# An antibody Fv against Replication factor A protein 3

The starting design was an antibody Fv, modelled with its loops lying across several strands of Replication factor A protein 3 from Mucorales. Every structure and outcome here was computed, and none has been checked by experiment.

The target sequence: MDKPTPRINSSLREKYIGQTVRVIGKLVSLSGDTAVLESTDNGQILVHVNGESRWGTDYIEVIGQVEPDFTLKEFKTTNLGNDFS

The starting design: VH: DVQLQESGPSLVKPSQTLSLTCSVTGDSVRLQIWSWIRKFPGNRLEYMGYVYNPRHTEYNPSLKSRISITRDTSKNQYYLDLNSVTTEDTATYYCANFVLKYWGQGTLVTVSA VL: DIVLTQSPATLSVTPGNSVSLSCRASQSVRSILHWYQQKSHESPRLLIKFATTLESGIPSRFSGSGSGTDFTLSINSVETEDFGMYFCQQSSSLPFTFGGGTKLEIK

Backbone model:
């Protein structure tokens, strides 16, 4: 039985290096194959997006692997809408 | 509020290394992405690069052999080192956050013999 | 590198009139284009992000439009505090680049 994918903020990434995690954040920048999300703790997470990701709303959940440089290798995104509280 | 402040020498001789410090308050250098930008005489702006952490930096290819952007999270500072400067590197240097919303006041660095 | 070409280089206007500033990209930047104001002796100030989104605290007389390669910053009823330099900036691809600027000056 696989463990549930943990949901983390930007400050917890160093504890999860090499693991698949969920992050909810506000899309701050999208640049080529790279996105930046502002996490709930206001920390920025640099995400390497896959070529099929659709970034259509301000608030996004990303499932991905935490890399040793604290970037996130994206596996899946889910658009959460433009108003998230 | 996030505040950034550049510090460093105002005069550097050709062939030396230009070294600047950006001091950050109101946000964490460890958790954010931080940029350096410069403005030449004549109002041309150039994005120099950013640092995310020691294992992840990106530099403008025009500067890649000469530039290093580093940080010290214990001091909440990040740094610009530009090697082998010439008079063409005379500019006002700004530190800023990644999305270029918060900027320092800028510091004029003159490269002159 | 994506080249951003701003026109005109200088725009003279009487306060109260409206103006439009152009920024043209050498290749598509989608909508990942931003507008800045810089007055003498000040740091750049973000006005518009993602081509059309007004930054918090910026007067509503500023607006942005366009996508792809052609972008416009509009100032409805220019005020005296609006005079200065205006730059567009793209963050669609590295290296990020700025336009050459438009100087807005009093006529």
């Amino acid at each position: 039985m696989d463990k549930p994918t943990p949901r983390i903020n930007s400050s917890l990434r160093e504890k999860y290096i090499g693991q698949t995690v969920r992050v909810i954040g506000k899309l701050v920048s999208l640049s080529g194959d790279t996105a930046v999300l502002e996490s709930t703790d206001n920390g920025q997470i640099l995400v390497h997006v896959n070529g099929e990701s659709r970034w259509g709303t301000d608030y996004i959940e990303v499932i991905g692997q935490v890399e040793p440089d604290f970037t996130l290798k994206e596996f899946k995104t889910t658009n959460l809408g433009n108003d998230f509280s | 509020d996030v505040q950034l402040q550049e510090s460093g020498p105002s005069l550097v001789k050709p062939s030396q290394t230009l070294s600047l410090t950006c001091s950050v308050t109101g946000d964490s250098v460890r958790l954010q992405i931080w940029s350096w930008i410069r403005k030449f005489p004549g109002n041309r702006l150039e994005y120099m690069g950013y640092v995310y952490n020691p294992r992840h930096t990106e530099y403008n290819p025009s500067l890649k052999s000469r530039i290093s952007i580093t940080r010290d999270t214990s001091k909440n500072q990040y740094y610009l080192d530009l090697n082998s400067v010439t008079t063409e590197d005379t500019a006002t240097y700004y530190c800023a956050n990644f999305v270029l919303k918060y900027w320092g006041q800028g510091t004029l660095v003159t490269v002159s013999a | 590198d994506i080249v951003l070409t701003q026109s005109p280089a200088t725009l003279s206007v009487t306060p109260g009139n409206s103006v439009s500033l152009s920024c043209r990209a050498s290749q598509s930047v989608r909508s990942i284009l931003h507008w800045y104001q810089q007055k003498s002796h000040e740091s750049p100030r973000l006005l518009i992000k993602f081509a059309t989104t007004l930054e918090s605290g910026i007067p509503s007389r500023f607006s942005g439009s366009g996508s792809g390669t052609d972008f416009t910053l509009s100032i409805n009823s220019v005020e005296t505090e609006d005079f200065g330099m205006y730059f567009c900036q793209q963050s669609s691809s590295l290296p990020f680049t700025f336009g050459g600027g438009t100087k807005l000056e009093i006529k």

Numbering runs sequentially along each chain, without an antibody scheme. Binder residues are marked heavy or light.

The heavy chain supplied most of the interface. Heavy I33, Y50, Y52 and H56 gathered around target L46, with heavy Y52 also hydrogen-bonding to target R13 and nearby backbone. Heavy R30 formed a salt bridge with target E14, and heavy F98 rested on target S29 and V36. Alongside them, light F50 lay against target V28 and light I32 against target L30.

## The heavy loops around target L46 and D69

The first variant combined heavy R30E, Y52H and F98T with light R30I, and it ranked far worse than the start. It could not be placed reliably on the target. Heavy R30E would put an acid where arginine had paired with target E14, and heavy F98T removed a packing ring, but neither effect was isolated.

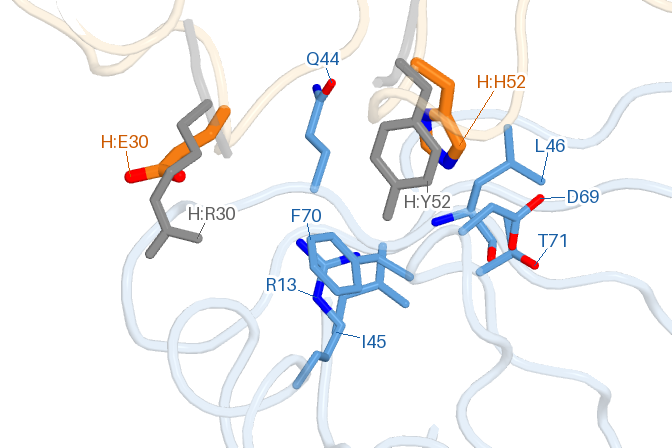
Heavy Y52H and R30E laid onto the earlier pose near target R13, L46 and F70, with old side chains gray, new ones orange and target residues blue. Throughout, dashed lines are the polar contacts of just the one model drawn; the discussion ignores those that don't recur across predictions.

Heavy I33Y, tried alone, made predicted binding far weaker. Isoleucine had fitted against target V36, Q44 and L46, whereas tyrosine gave no trustworthy complex. That space probably suited a compact aliphatic group and could not take a large ring.

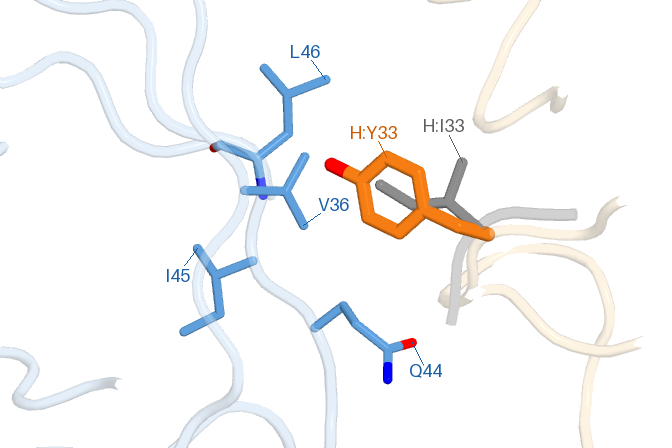
Heavy I33Y with target V36, Q44, I45 and L46.

Next came heavy N53S, which ranked better. Serine kept the hydrogen bond to the backbone of target D69 and added packing on target F70. Heavy Y52 gained contact with target I45, although some contacts elsewhere lapsed. The shorter side chain may have let CDR-H2 settle more comfortably. This variant became the parent sequence, the best so far and the base for further substitutions.

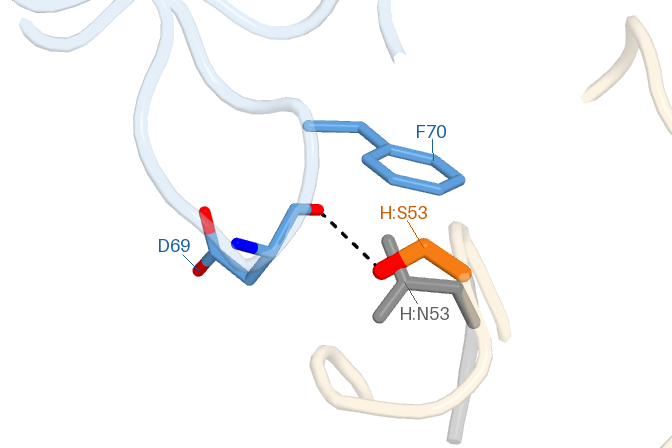
Heavy N53S beside target D69 and F70.

Heavy Y52L and R55T, together with light R30L and S93T, gave a poorer predicted binder than the parent sequence. Heavy Y52 had combined broad packing with hydrogen bonds to target R13 and the backbone of target L46 and F70. Leucine, with neither ring nor hydroxyl, only grazed that surface, and heavy T55 lost the arginine's packing on target D69. Either loss could have mattered.

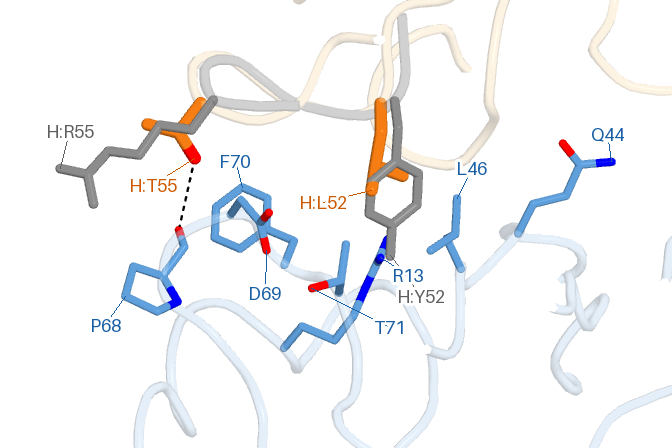
Heavy Y52L and R55T near target R13, L46, P68 and D69.

With heavy L31V, Y52G and S53K plus light I32V, predicted binding was much weaker, and no dependable pose emerged. Glycine stripped away the side chain at heavy 52, while lysine put a long, charged group where serine had sat against target F70. Both were plausible causes.

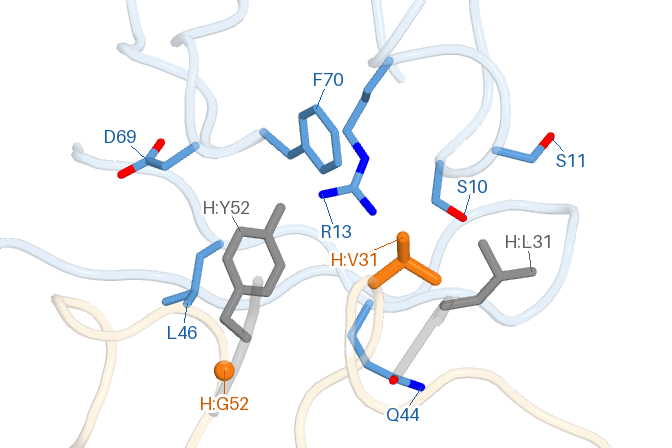
Heavy Y52G and L31V with target S11, R13, Q44 and L46.

The single substitution heavy S53Q ranked worse. Glutamine still bonded to the backbone of target D69, but it packed on that residue instead of target F70. Heavy Y52 lost its contact with target I45, and heavy H56 its contact with target T71. Serine had now outranked both amides, suggesting that size mattered here even when the hydrogen bond survived.

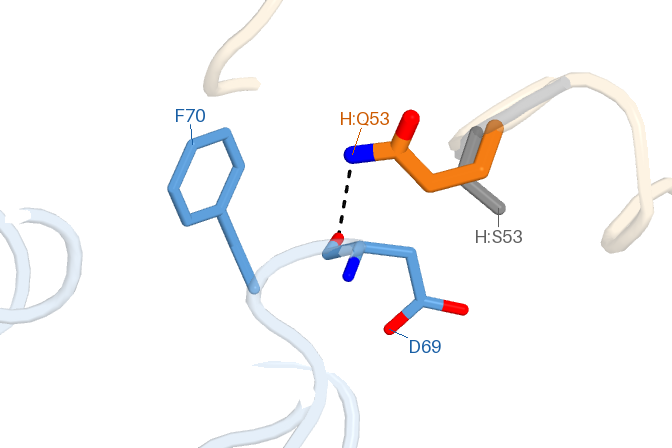
Heavy S53Q by target D69 and F70, with the old binder laid onto the new pose.

A variant carrying heavy Y52H and V99E with light S93T and L94M was a poorer predicted binder. Histidine kept the bond to target R13 and packing on target L46 and T71, but lost the tyrosine's bonds to backbone. Heavy E99 gained a hydrogen bond to target Q44 while bringing its negative charge close to target E38, a likely cost. Both light substitutions stayed at the fringe.

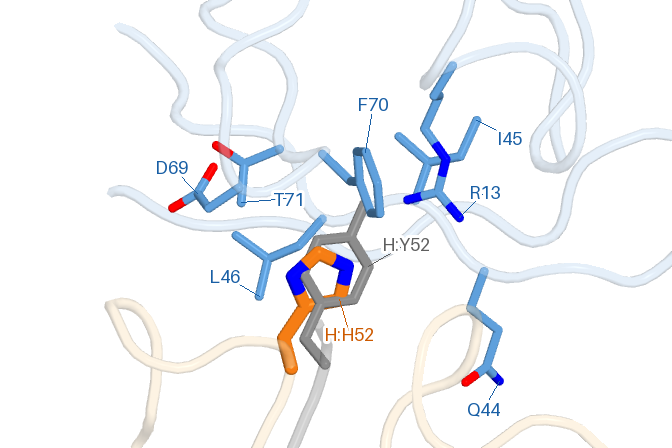
Heavy Y52H among target R13, L46, F70 and T71.

Heavy R30K, Y52F and S53L with light S92N ranked far worse, leaving the binding mode uncertain. Lysine and phenylalanine look conservative, yet lysine lacks arginine's broad hydrogen-bonding group and phenylalanine lacks tyrosine's hydroxyl. Leucine also enlarged heavy 53. Their separate effects could not be told apart.

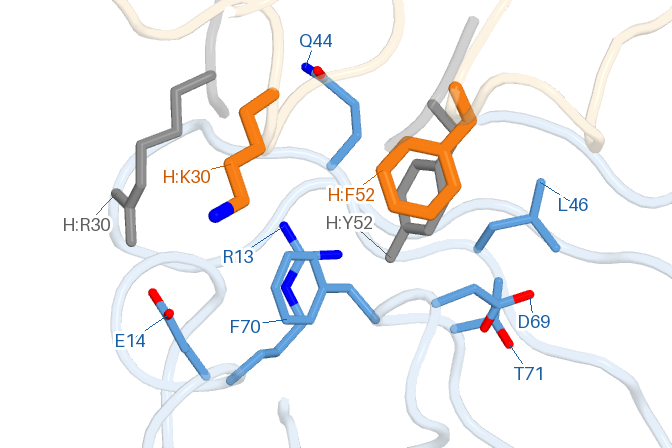
Heavy Y52F and R30K near target R13, E14, L46 and F70.

Pairing heavy Q32T with heavy Y52D greatly weakened predicted binding, and the Fv found no convincing placement. Threonine may have been too short to reach the backbone of target N42 as glutamine had. Aspartate replaced a well-packed ring with a charge beside target L46, probably a poor exchange.

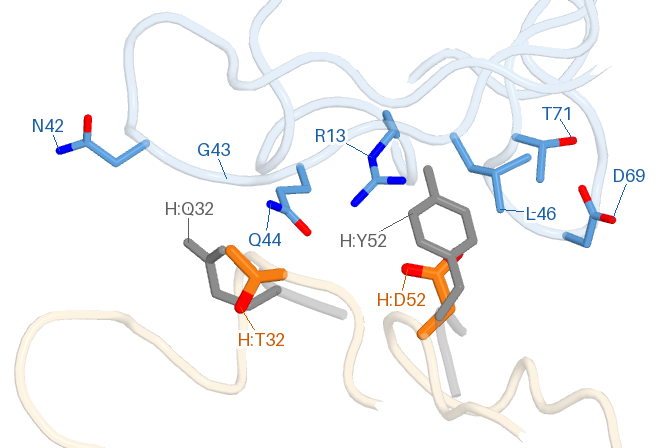
Heavy Y52D and Q32T with target R13, N42, Q44 and L46.

Heavy Q32H and S53K together made a far poorer predicted binder. The pose was unresolved even with heavy Y52 intact, so that tyrosine was not sufficient to hold it. Lysine again added bulk at heavy 53, though losing the glutamine's contacts with target N42 and Q44 could also have contributed.

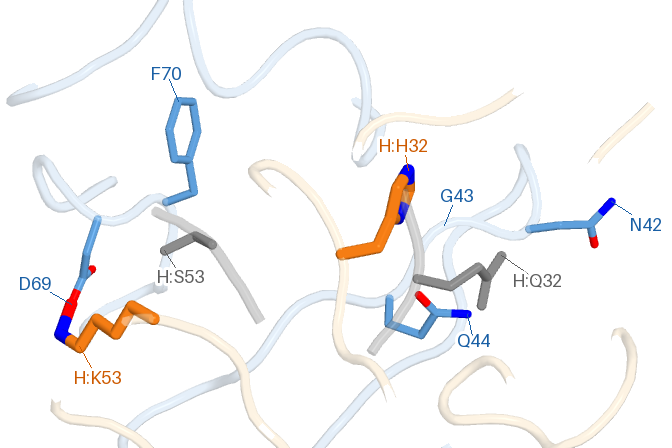
Heavy Q32H and S53K near target N42, Q44, D69 and F70.

Heavy L31G with R55E ranked about the same, and the parent sequence was kept. Heavy 31 gave up packing on target S11 and traded its backbone bond to target Q44 for one to target R13. Heavy E55 sat near the like charge of target D69, while heavy R30 and Y52 found new contacts. Gains and losses may have cancelled.

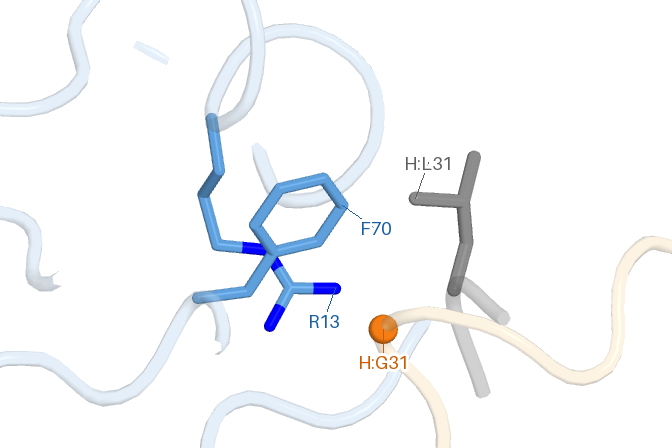
Heavy L31G by target R13 and F70, with the old binder laid onto the new pose.

## The light loops, CDR-H3 and the surface around target V28

Light S92G left predicted binding essentially unchanged and was not carried forward. The serine's backbone had hydrogen-bonded to target S31, whereas glycine only brushed target L30, S31 and G32. That bond apparently contributed little.

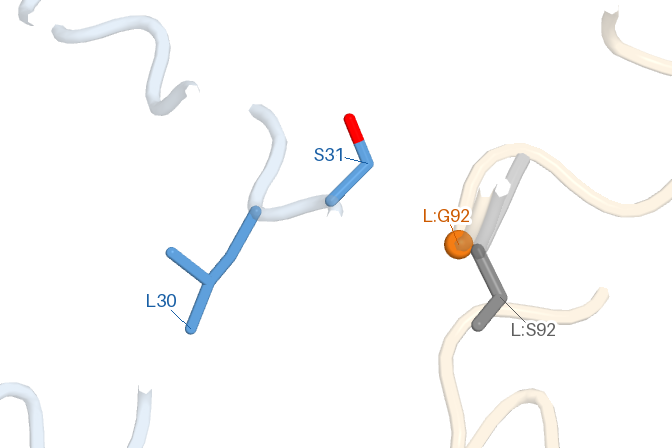
Light S92G beside target L30 and S31.

Heavy Y52H was then paired with light I32R, and predicted binding was stronger. Histidine kept only the packing on target L46 and T71, while heavy R30 and L31 picked up contact with target F70. Light I32 had scarcely reached target L30, but arginine packed on target L27, bonded to its backbone and formed a salt bridge with target D58.

A long, positive side chain could thus reach polar partners that isoleucine could not use. It was the likelier source of the gain, although the pair was never separated. Both substitutions entered the parent sequence.

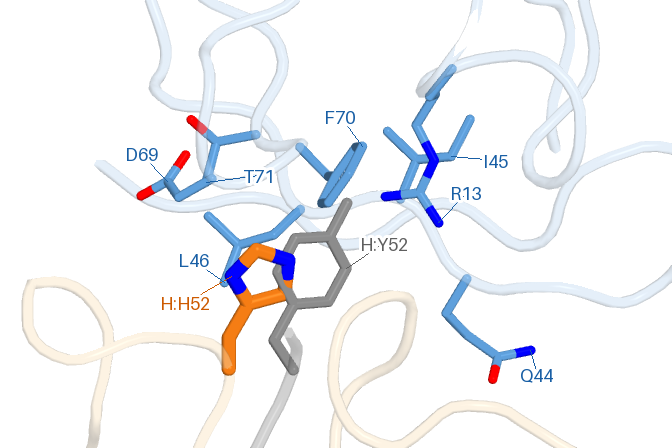
Heavy Y52H with target R13, I45, L46 and T71.

On its own, heavy V99T ranked worse than this new parent sequence. Threonine packed on target V28 and Q44 just as valine had, and heavy H56 gained contact with target H48. The contacts did not explain the decline.

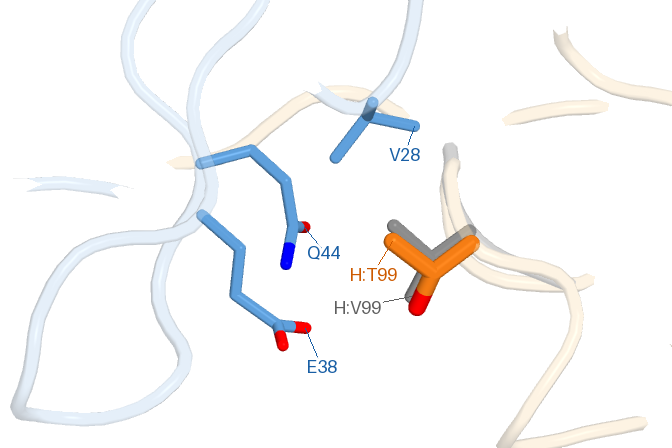
Heavy V99T near target V28, E38 and Q44.

Heavy F98Y with light S91T produced a much poorer predicted binder. Tyrosine retained the packing on target V28 and V36 and added a hydrogen bond to target S29. Light T91 still bonded to the backbone of target V28 but no longer packed against it. Elsewhere, heavy Q32 lost its bond to target Q44, and light L94 its packing on target S31. The added hydroxyl and methyl may have crowded this region, though the contact changes were modest for so large a drop.

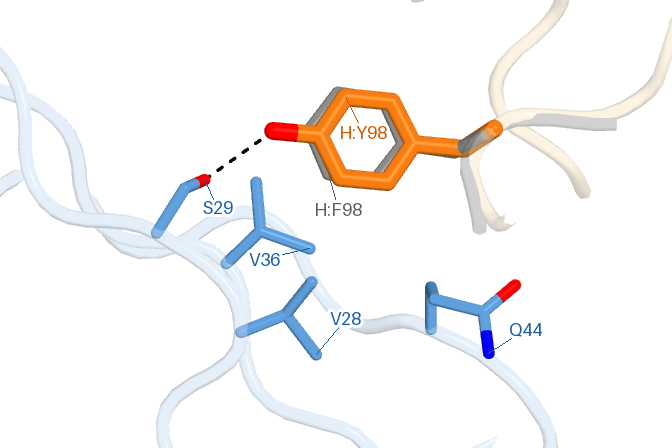
Heavy F98Y with target V28, S29, V36 and Q44.

Light S93T made no appreciable difference to the ranking, so the parent sequence stood. Serine and threonine both just skimmed target L30, as might be expected of a tolerant position at the rim.

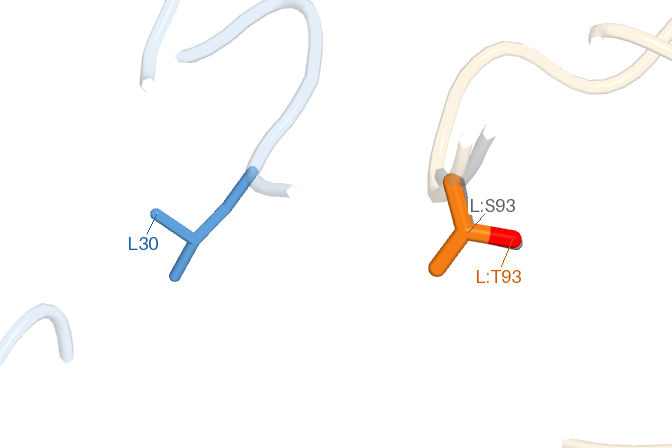
Light S93T beside target L30.

With heavy L31V and Q32N alongside light S92P and F96V, predicted binding was weaker. Heavy V31 preserved the leucine's contacts, but heavy N32, a methylene shorter than glutamine, lost the bond to the backbone of target Q44. Light V96 gave up a faint contact with target S29. Light P92 gained a backbone-to-backbone bond with target L30, which evidently did not offset the rest.

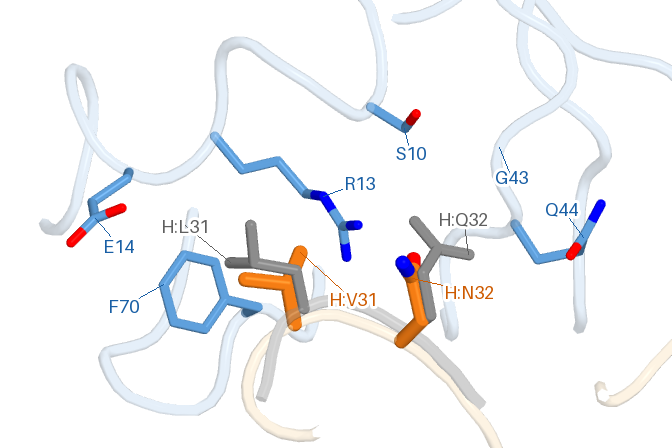
Heavy L31V and Q32N near target R13, G43, Q44 and F70.

Heavy V99T combined with light S31R, S92I and S93T ranked better and became the parent sequence. Light R31 turned the serine's hydrogen bond with target D58 into a salt bridge, joining light R32 at that acid. Light I92 made a backbone-to-backbone bond with target L30, and light R30 moved its hydrogen bond from the backbone of target G56 to that of target W55.

Heavy T99 and light T93 kept their predecessors' contacts. Alone, the first had ranked worse and the second about the same, so the gain probably came from light R31, light I92 or both.

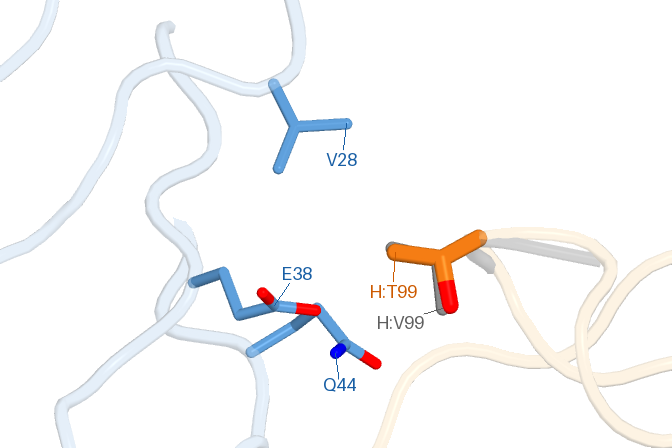
Heavy V99T with target V28, E38 and Q44.

## The whole interface

That variant was the best overall, ranking far better than the start and with a confidently predicted interface. It carried heavy Y52H, N53S and V99T, and light S31R, I32R, S92I and S93T.

The final design: VH: DVQLQESGPSLVKPSQTLSLTCSVTGDSVRLQIWSWIRKFPGNRLEYMGYVHSPRHTEYNPSLKSRISITRDTSKNQYYLDLNSVTTEDTATYYCANFTLKYWGQGTLVTVSA VL: DIVLTQSPATLSVTPGNSVSLSCRASQSVRRRLHWYQQKSHESPRLLIKFATTLESGIPSRFSGSGSGTDFTLSINSVETEDFGMYFCQQSITLPFTFGGGTKLEIK

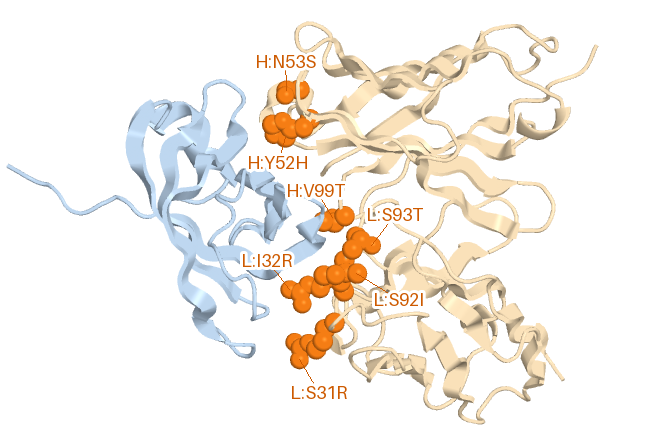
The final complex, with the target pale blue, the binder pale orange and side chains that differ from the start as orange spheres.

The predictions favored a closely fitted, largely nonpolar center over target V28, V36 and L46. It was carried by a compact aliphatic residue at heavy 33 and by rings at heavy 50, 52, 56 and 98 and light 50. Tyrosine and histidine each served at heavy 52 in a leading design, although that position was never changed alone. Heavy 53 did best as a small serine beside target D69, and glutamine at heavy 32 had the length to reach target backbone.

Around that center, the predictions favored positive side chains facing the target's acids: heavy R30 at target E14, and light R31 and R32 at target D58. Light 92 engaged through its backbone and, like light 93, appeared tolerant.

They disfavored tyrosine at heavy 33, larger residues at heavy 53, and threonine as a lone substitution at heavy 99. Combined substitutions also argued, less directly, against removing the ring at heavy 52, placing acids near target E14 or E38, and enlarging heavy 98 and light 91 together.